A nanobody against a cadherin domain-containing protein from Lactobacillaceae

The target was this cadherin domain-containing protein sequence: MEINDFLTIDKLGNSFLAVKGYSENKNRDSGELESYSLEISIQDEKSPFYFDLITVKVKNLNPTVAVESLKNSKTTPVKLANLQMGQFNGRIWINCTDVLPVPTSK

The starting nanobody, numbered sequentially like the target, was: QVQLQESGGGLVQAGGSLRLSCAASGRINSSMFLAWFRQTPGKEREFVAAIRIRNGYTLYADSVKGRLTISRGNAKNTVSLQMNVLKPDDTAVYYCAAFRILSGSFELYWGQGTQVTVSS

This is the structural model for those sequences.
Amino acid sequence: MEINDFLTIDKLGNSFLAVKGYSENKNRDSGELESYSLEISIQDEKSPFYFDLITVKVKNLNPTVAVESLKNSKTTPVKLANLQMGQFNGRIWINCTDVLPVPTSK
Amino acid sequence: QVQLQESGGGLVQAGGSLRLSCAASGRINSSMFLAWFRQTPGKEREFVAAIRIRNGYTLYADSVKGRLTISRGNAKNTVSLQMNVLKPDDTAVYYCAAFRILSGSFELYWGQGTQVTVSS
């Protein structure tokens, strides 16, 4: 199944909630940190994926929303820079280049 | 872990209507979609329509909007595809599918397919 046939990244909406802190992705052989992952709840009610939990790979070892700031956090609104989605060997991947704070609103 | 059974295929004249049904059983949850794909000989399966179990959100291929309608059936975990103003180009094997692509792990299950033939 080719995801591009009916689903595009815009279907995820613009409202995201980080539901845990960052997870480390390390090289199995060297043990070096390669990237982080973040579990994200889709919060846009108009999204077909509303309320889904997705895993997003963060291609930035020093994200703007710091790793420590989400440690032991319950949930935190975030923005995801350059969010991309695709397929590799039939599997869906999602990544971003940074995790940004959401401005405070009333 | 998911089994899908289509019904309702057959032969119909151009301009006519047909309703396909699919019953899904096994480990179905609200994070999945139930969907219809179709395939003509020599081509890859093509997306037709999907419905989100959790909230009923529907998706359609551009080529079928306005003529084909996906909806939930009366029984739990069933879907229908109402096919109106059928054209010979709609002739295909129609497959029911169940999938989850974003939440947790990727899953994709297929039914056996039901033939739809539209004659002029």
């Amino acid at each position: 199944m080719e995801i591009n046939d009916f689903l595009t990244i815009d279907k995820l909406g613009n409202s995201f909630l980080a539901v845990k802190g960052y997870s480390e992705n390390k090289n199995r052989d060297s043990g070096e940190l390669e990237s982080y992952s973040l579990e994200i709840s889709i919060q846009d009610e108009k999204s077909p994926f509303y309320f889904d939990l997705i895993t997003v790979k963060v291609k930035n070892l020093n994200p703007t929303v710091a790793v420590e700031s989400l440690k032991n956090s319950k949930t935190t609104p975030v923005k995801l820079a350059n969010l991309q989605m695709g397929q590799f060997n039939g599997r869906i991947w999602i990544n971003c280049t940074d995790v940004l704070p959401v401005p405070t609103s009333k | 872990q998911v089994q899908l059974q289509e019904s309702g295929g057959g032969l119909v004249q151009a301009g006519g209507s047909l309703r396909l049904s699919c019953a899904a059983s096994g480990r179905i949850n609200s994070s999945m979609f139930l969907a219809w794909f179709r395939q003509t000989p020599g081509k890859e399966r093509e997306f037709v329509a999907a419905i989100r179990i959790r909230n009923g959100y529907t998706l359609y291929a551009d080529s079928v909007k306005g003529r084909l309608t996906i909806s939930r059936g009366n029984a739990k975990n069933t879907v229908s595809l109402q096919m109106n103003v059928l054209k010979p180009d709609d002739t295909a094997v129609y497959y029911c599918a169940a999938f989850r692509i974003l939440s947790g792990s990727f899953e994709l299950y297929w039914g056996q397919g039901t033939q739809v033939t539209v004659s002029s």

All structures and binding effects here were computed rather than measured, and could be mistaken.

We begin with the binder's Arg52 to Glu and Phe99 to Tyr. Arg52, in CDR2, hydrogen-bonded to the backbone of target Pro48 and formed a salt bridge with target Asp52; Phe99, in CDR3, rested on target Phe6. Edited this way, the binder was predicted to bind less strongly. No reliable pose emerged, but setting one acid against another probably cost something.

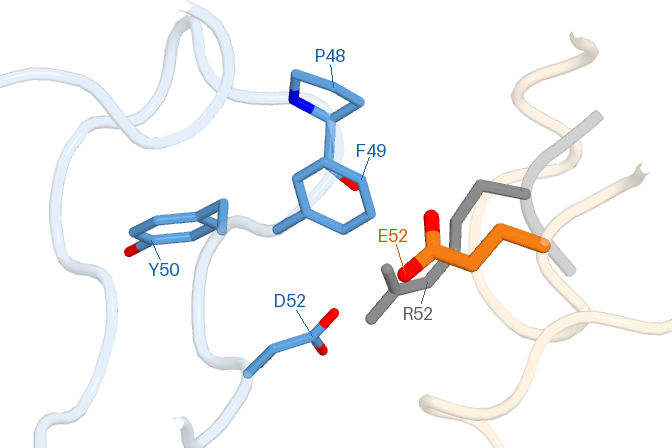
Arg52 to Glu is shown near target Pro48 and Asp52, with the old side chain gray, the new one orange and target residues blue. Only one of the repeated predictions is pictured each time, with dashes for its possible hydrogen bonds; the discussion ignores those that don't recur across predictions.

Next, Arg54 to Leu accompanied the same Phe99 to Tyr swap. Arg54, in CDR2, bonded to the backbone of target Tyr50 and also paired with target Asp52. With this variant, binding was expected to decrease. The pose was again uncertain. Leucine cannot make those polar contacts, though the shared tyrosine could also have been responsible.

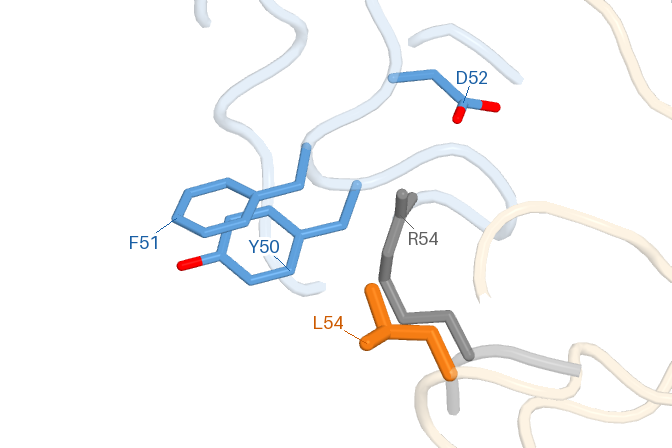
Arg54 to Leu is shown with target Tyr50, Phe51 and Asp52.

Then came Ser31 to Asn in CDR1 and Tyr57 to Asp in CDR2. The serine grazed target Asp52, and the tyrosine lay against target Ser47 and Pro48. When these were introduced, the modelled complex was weaker, with no dependable pose. Perhaps a short acid could not replace a ring against proline.

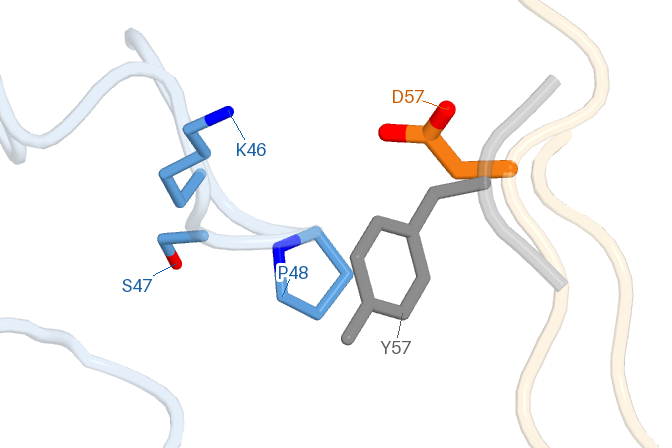
Tyr57 to Asp is shown with target Lys46, Ser47 and Pro48.

Arg54 to Gly with Tyr57 to Glu changed two residues that held the target's loop, at Tyr50 and Asp52 and at Ser47 and Pro48 respectively. This mutant was predicted to bind less avidly than the parent sequence, our best so far, which was still the starting design. It could not be placed confidently; losing both grips was a plausible cause.

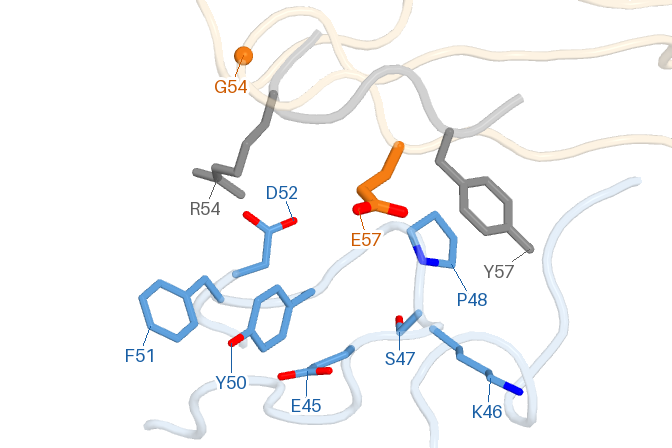
Arg54 to Gly and Tyr57 to Glu are shown with target residues from Glu45 to Asp52.

In CDR3, Phe99 to Lys was paired with Ile101 to Val. Phe99 touched target Phe6, and Ile101 nestled among target Ile3, Leu7 and Phe49. The change seemed to hurt predicted binding, and left the pose unresolved. An added charge and a shorter side chain may both have suited this greasy patch poorly.

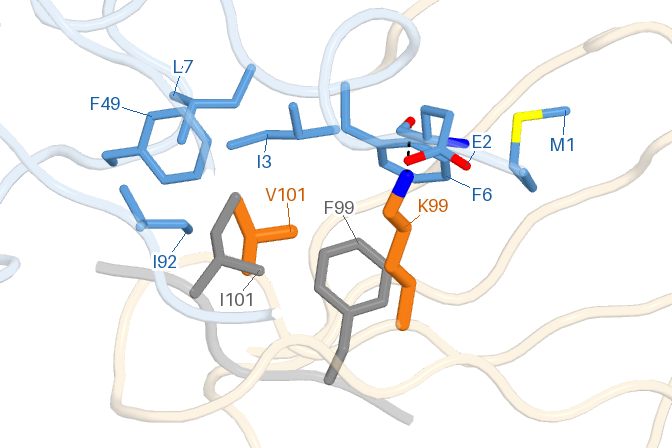
Phe99 to Lys and Ile101 to Val are shown near target Ile3, Phe6, Leu7 and Phe49.

Now take Asn55 to Phe in CDR2 and Leu108 to Glu in CDR3, where the old residues only brushed target Ser47 and Met1, respectively. So edited, the binder was predicted to bind more strongly, and it became the parent sequence. Phe55 packed on target Tyr50 and Glu108 on target Met1. Tyr57 gained a hydrogen bond to the backbone of target Glu45, while Arg54 lost its salt bridge. The extra packing probably outweighed that loss.

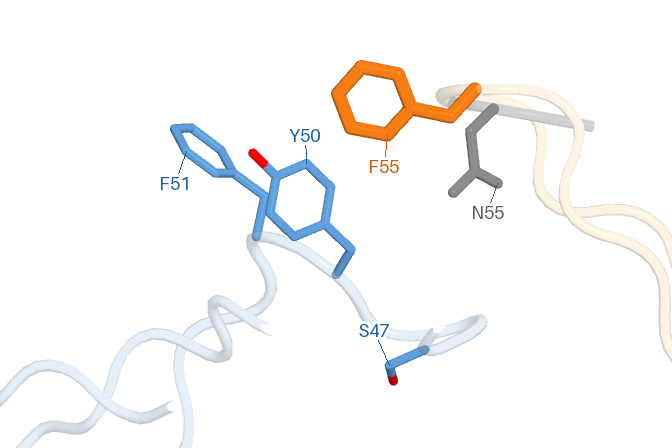
Asn55 to Phe is shown with target Ser47, Tyr50 and Phe51.

Tyr57 to His and Phe99 to Leu followed. Tyr57 now lay along target Glu45 through Pro48, and Phe99 still met target Phe6. Binding was expected to increase, and both swaps were carried forward. His57 hydrogen-bonded to the backbone at target Ser47 as well as Glu45, and Leu99 reached target Met1 alongside Phe6, although Glu108 slipped off Met1. Histidine's polar ring plausibly suited the exposed backbone, but either swap could have supplied the gain.

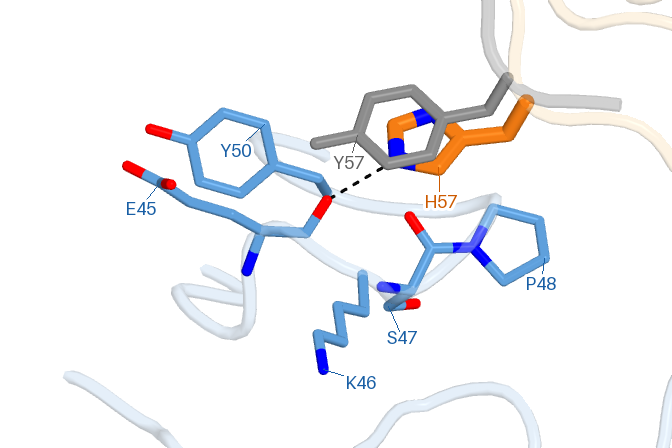
Tyr57 to His is shown with target Glu45, Lys46, Ser47 and Pro48.

The next mutant combined Ile101 to Leu with Ser103 to Gly. Ile101 contacted target Ile3, Phe6 and Phe49; Ser103 hydrogen-bonded to target Asp52. The modelled complex was tighter, making this the new parent sequence. The pose shifted: Leu101 lay against target Asp52, Gly103 skimmed target Arg91, and the binder's Leu102 let go. Meanwhile, the binder's Phe33 and Ala50 gained target Phe6, and its Leu59 gained target Phe49. The benefit may have come from this reseating.

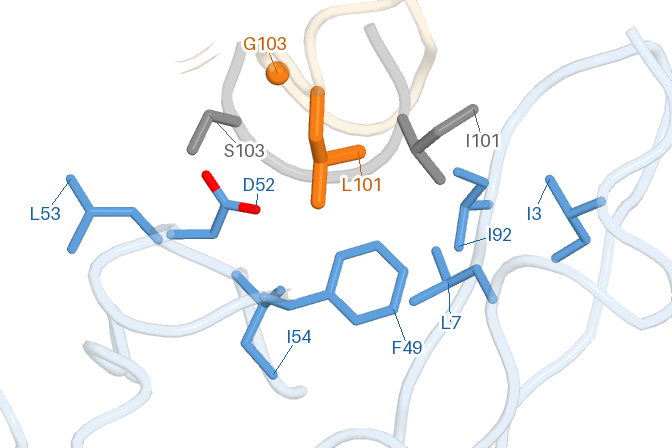
Ile101 to Leu and Ser103 to Gly are shown near target Phe49, Asp52 and Ile92.

From there we turn to Leu99 to Phe and Gly103 to Leu. Leu99 sat on target Met1 and Phe6, and Gly103 hardly reached target Arg91. This mutant was predicted to bind far less avidly than the parent sequence. Phe99 kept the same partners and Leu103 found target Glu39 and Leu53, but the newly won contacts of the binder's Phe33, Ala50 and Leu59 vanished. Added bulk probably obstructed the new seating.

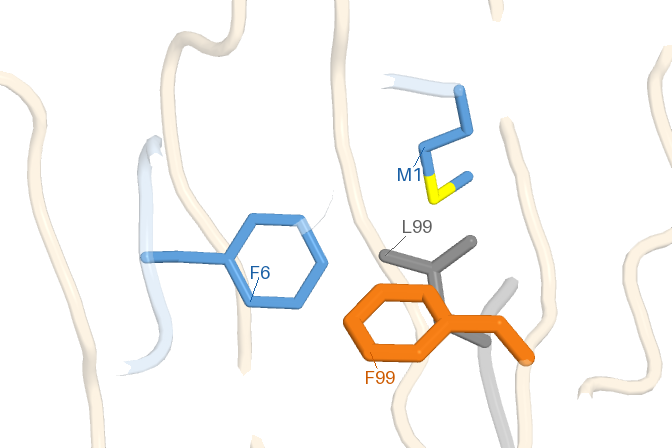
Leu99 to Phe is shown with target Met1 and Phe6.

Met32 to Tyr in CDR1 and Leu102 to Arg in CDR3 involved residues with no consistent target contact. The change seemed to do little to predicted binding, and the parent sequence stayed. Neither replacement engaged the target, which likely explained the tolerance.

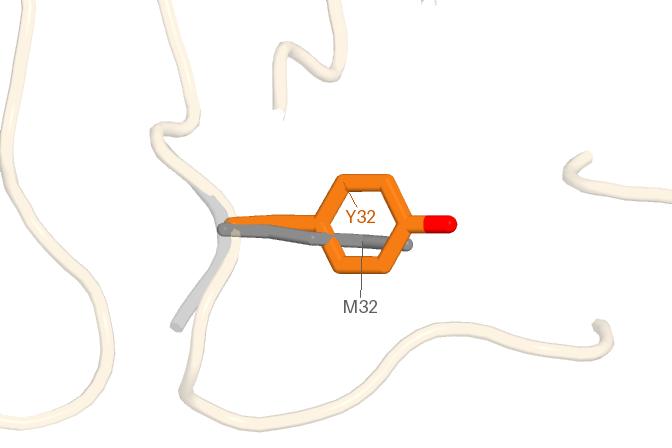
Met32 to Tyr is shown, with no target residue close enough to draw.

Further along CDR3 came Gly104 to Ser and Glu107 to Ser. Gly104 made a backbone-to-backbone hydrogen bond with target Ile92, while Glu107 had no regular partner. With these edits, the binder was predicted to bind less strongly. Ser104 lost that bond, and the binder's Gly103 bonded to the backbone of target Leu53. Its Phe106 left target Leu7, suggesting that the loop had settled less favorably.

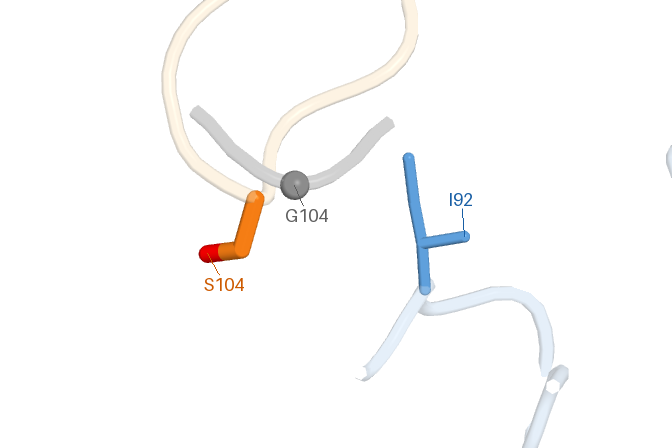
Gly104 to Ser is shown with target Ile92.

Thr58 to Val and Leu99 to Asn altered a light CDR2 contact with target Pro48 and the packing on target Met1 and Phe6. Binding was expected to fall sharply. Neither new residue held the target, the pose moved, and the binder's Phe33 and Ala50 left target Phe6. A polar amide probably fitted that hydrophobic spot badly, and a new salt bridge from the binder's Arg100 to target Asp52 did not compensate.

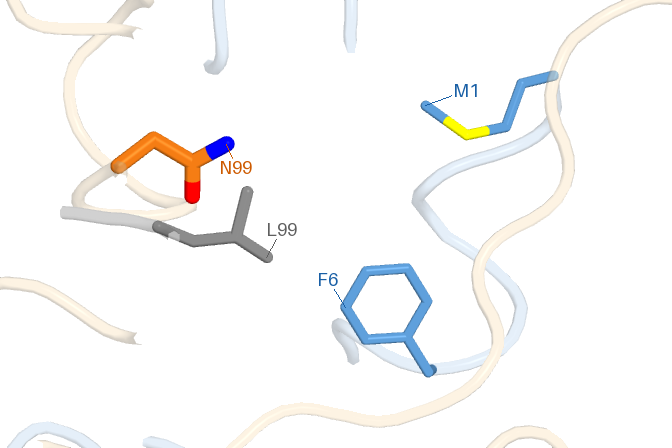
Leu99 to Asn is shown with target Met1 and Phe6.

Consider next Leu99 to Lys with Phe106 to His. Both old residues covered target Met1 and Phe6, and Phe106, in CDR3, also reached target Ile3, Leu7 and Ile92. When these were introduced, the modelled complex was much weaker. In a shifted pose, Lys99 only grazed target Ile3 and His106 had no lasting contact. Both were presumably too polar for this surface.

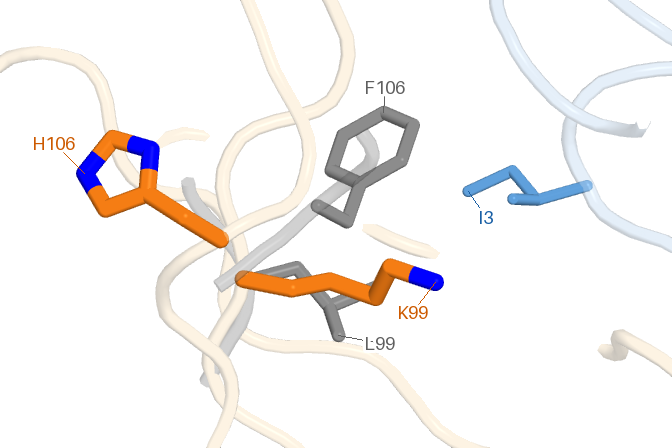
Leu99 to Lys and Phe106 to His are shown with target Ile3, the old binder laid onto the new pose.

Gly104 to Leu came with Ser105 to Phe. Gly104 bonded to the backbone of target Ile92, and Ser105 brushed target Gly90 and Ile92. This mutant was predicted to bind about as well as the parent sequence, which was retained. Leu104 kept the bond and leaned on target Arg91, while Phe105 remained peripheral. Apparently the backbone pairing mattered more than glycine itself.

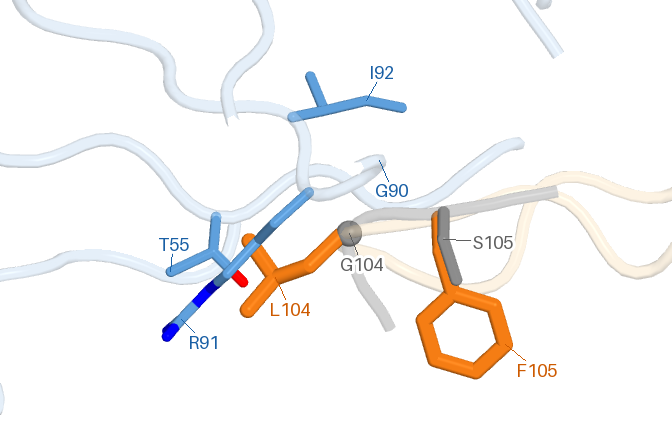
Gly104 to Leu and Ser105 to Phe are shown with target Gly90, Arg91 and Ile92.

Back in CDR2 came Arg52 to Asn and Leu59 to Ser. Arg52 held the target's Asp52 and its backbone at Pro48 and Tyr50; Leu59 contacted target Phe6, Lys11, Pro48 and Phe49. The change seemed to hurt predicted binding badly, and no trustworthy pose remained. It likely removed a charged anchor and a hydrophobic one together.

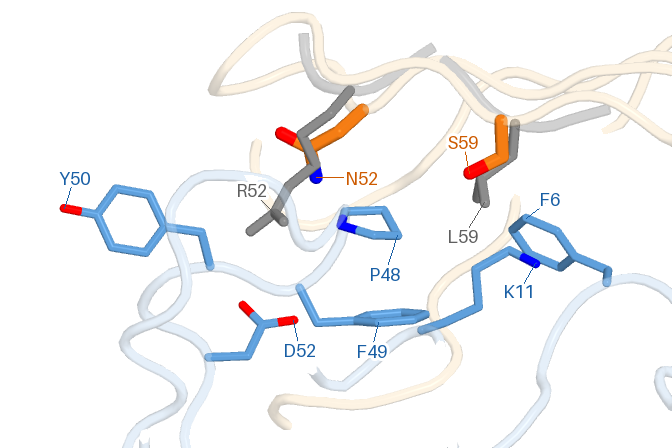
Arg52 to Asn and Leu59 to Ser are shown near target Phe6, Lys11, Pro48 and Asp52.

Gly104 to Lys and Phe106 to Tyr revisited the bond to target Ile92 and the ring covering the target's N-terminal patch. Thus edited, the binder was predicted to bind less strongly. Lys104 lost the bond, and Tyr106 made only glancing contacts. Burying a hydroxyl may have been costly, as may placing lysine near target Arg91.

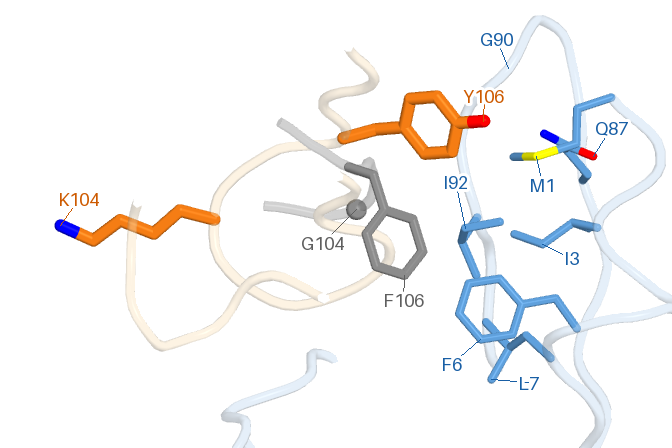
Gly104 to Lys and Phe106 to Tyr are shown near target Met1, Ile3, Phe6 and Ile92.

Then Arg52 to Lys was joined by Glu108 to Ala. Arg52 gripped target Pro48, Tyr50 and Asp52, and Glu108 by now packed on target Met1 and bonded to its backbone. Binding was expected to decrease. Lys52 kept the salt bridge and the Pro48 bond but missed Tyr50, and Ala108 lost Met1. Charge alone perhaps could not replace arginine's branched hydrogen-bonding group, though the alanine may have contributed.

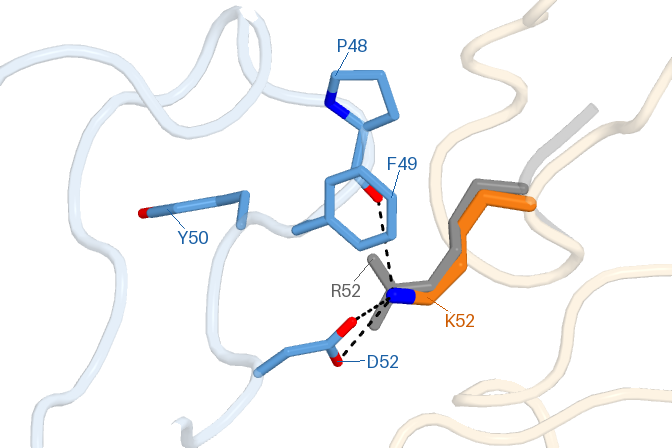
Arg52 to Lys is shown with target Pro48, Tyr50 and Asp52.

Arg52 to Ser changed that same grip, alongside Phe55 to Trp, where the old ring lay on target Tyr50 and Phe51. The modelled complex was much weaker. Ser52 merely brushed target Pro48, and Trp55 packed and hydrogen-bonded at target Tyr50 but lost Phe51. Serine was probably too short to replace arginine.

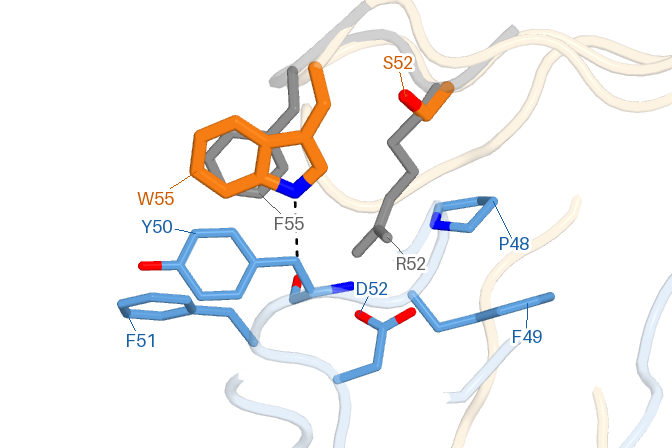
Arg52 to Ser and Phe55 to Trp are shown with target Pro48 through Asp52.

Leu101 to Ala with Phe106 to Ile changed the residues resting on target Asp52 and on the target's N-terminal patch. This mutant was predicted to bind far less avidly than the parent sequence. Ala101 touched target Phe6, while Ile106 left the patch, contacting target Gln87, Gly90 and Ile92. Being hydrophobic was apparently insufficient without the ring's breadth, although the alanine's effect could not be separated.

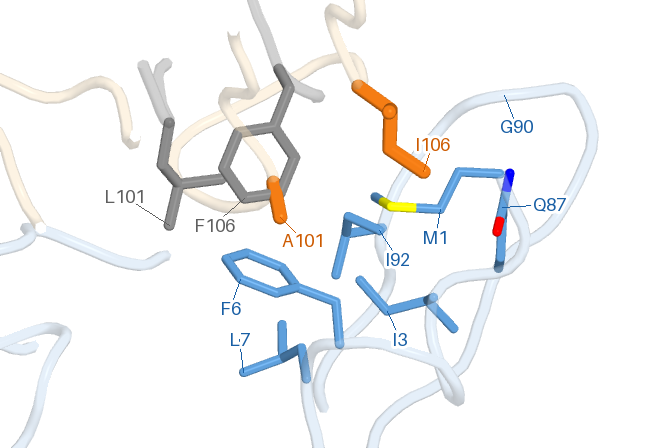
Leu101 to Ala and Phe106 to Ile are shown near target Phe6, Gln87, Gly90 and Ile92.

The best design overall therefore carried Asn55 to Phe, Tyr57 to His, Phe99 to Leu, Ile101 to Leu, Ser103 to Gly and Leu108 to Glu. It was predicted to bind far better than the start, with moderate confidence in its interface.

Its sequence was: QVQLQESGGGLVQAGGSLRLSCAASGRINSSMFLAWFRQTPGKEREFVAAIRIRFGHTLYADSVKGRLTISRGNAKNTVSLQMNVLKPDDTAVYYCAALRLLGGSFEEYWGQGTQVTVSS

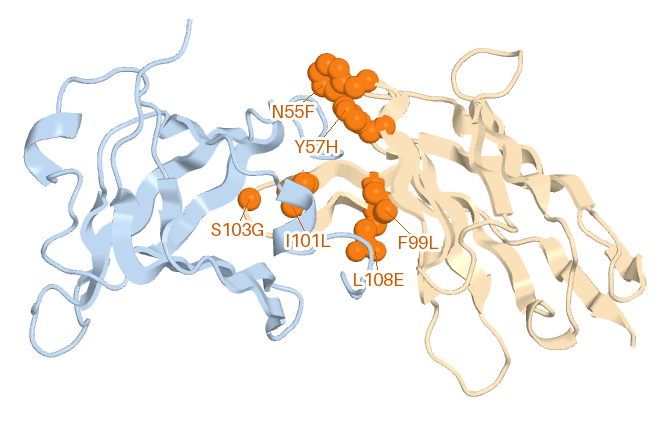
The final complex is shown with the target pale blue, the binder pale orange and the changed side chains as orange spheres.

So what did this target want? Swaps always came in pairs, so individual preferences remain inferences. The predictions favored nonpolar cover over target Met1, Ile3, Phe6 and Leu7, chiefly from the binder's Leu99 and Phe106, supported by its Phe33, Phe37, Phe47, Ala50 and Leu59. Along target Glu45 to Asp52, they favored arginine at binder position 52 for charge and backbone bonds, an aromatic ring at 55, histidine at 57 and leucine at 101. They also favored keeping Gly103, the backbone bond from position 104 to target Ile92, and Glu108 against target Met1. They disfavored mutants that replaced Arg52 or Phe106, put an acid at 57 or a polar residue at 99, or added bulk at 99 and 103 together.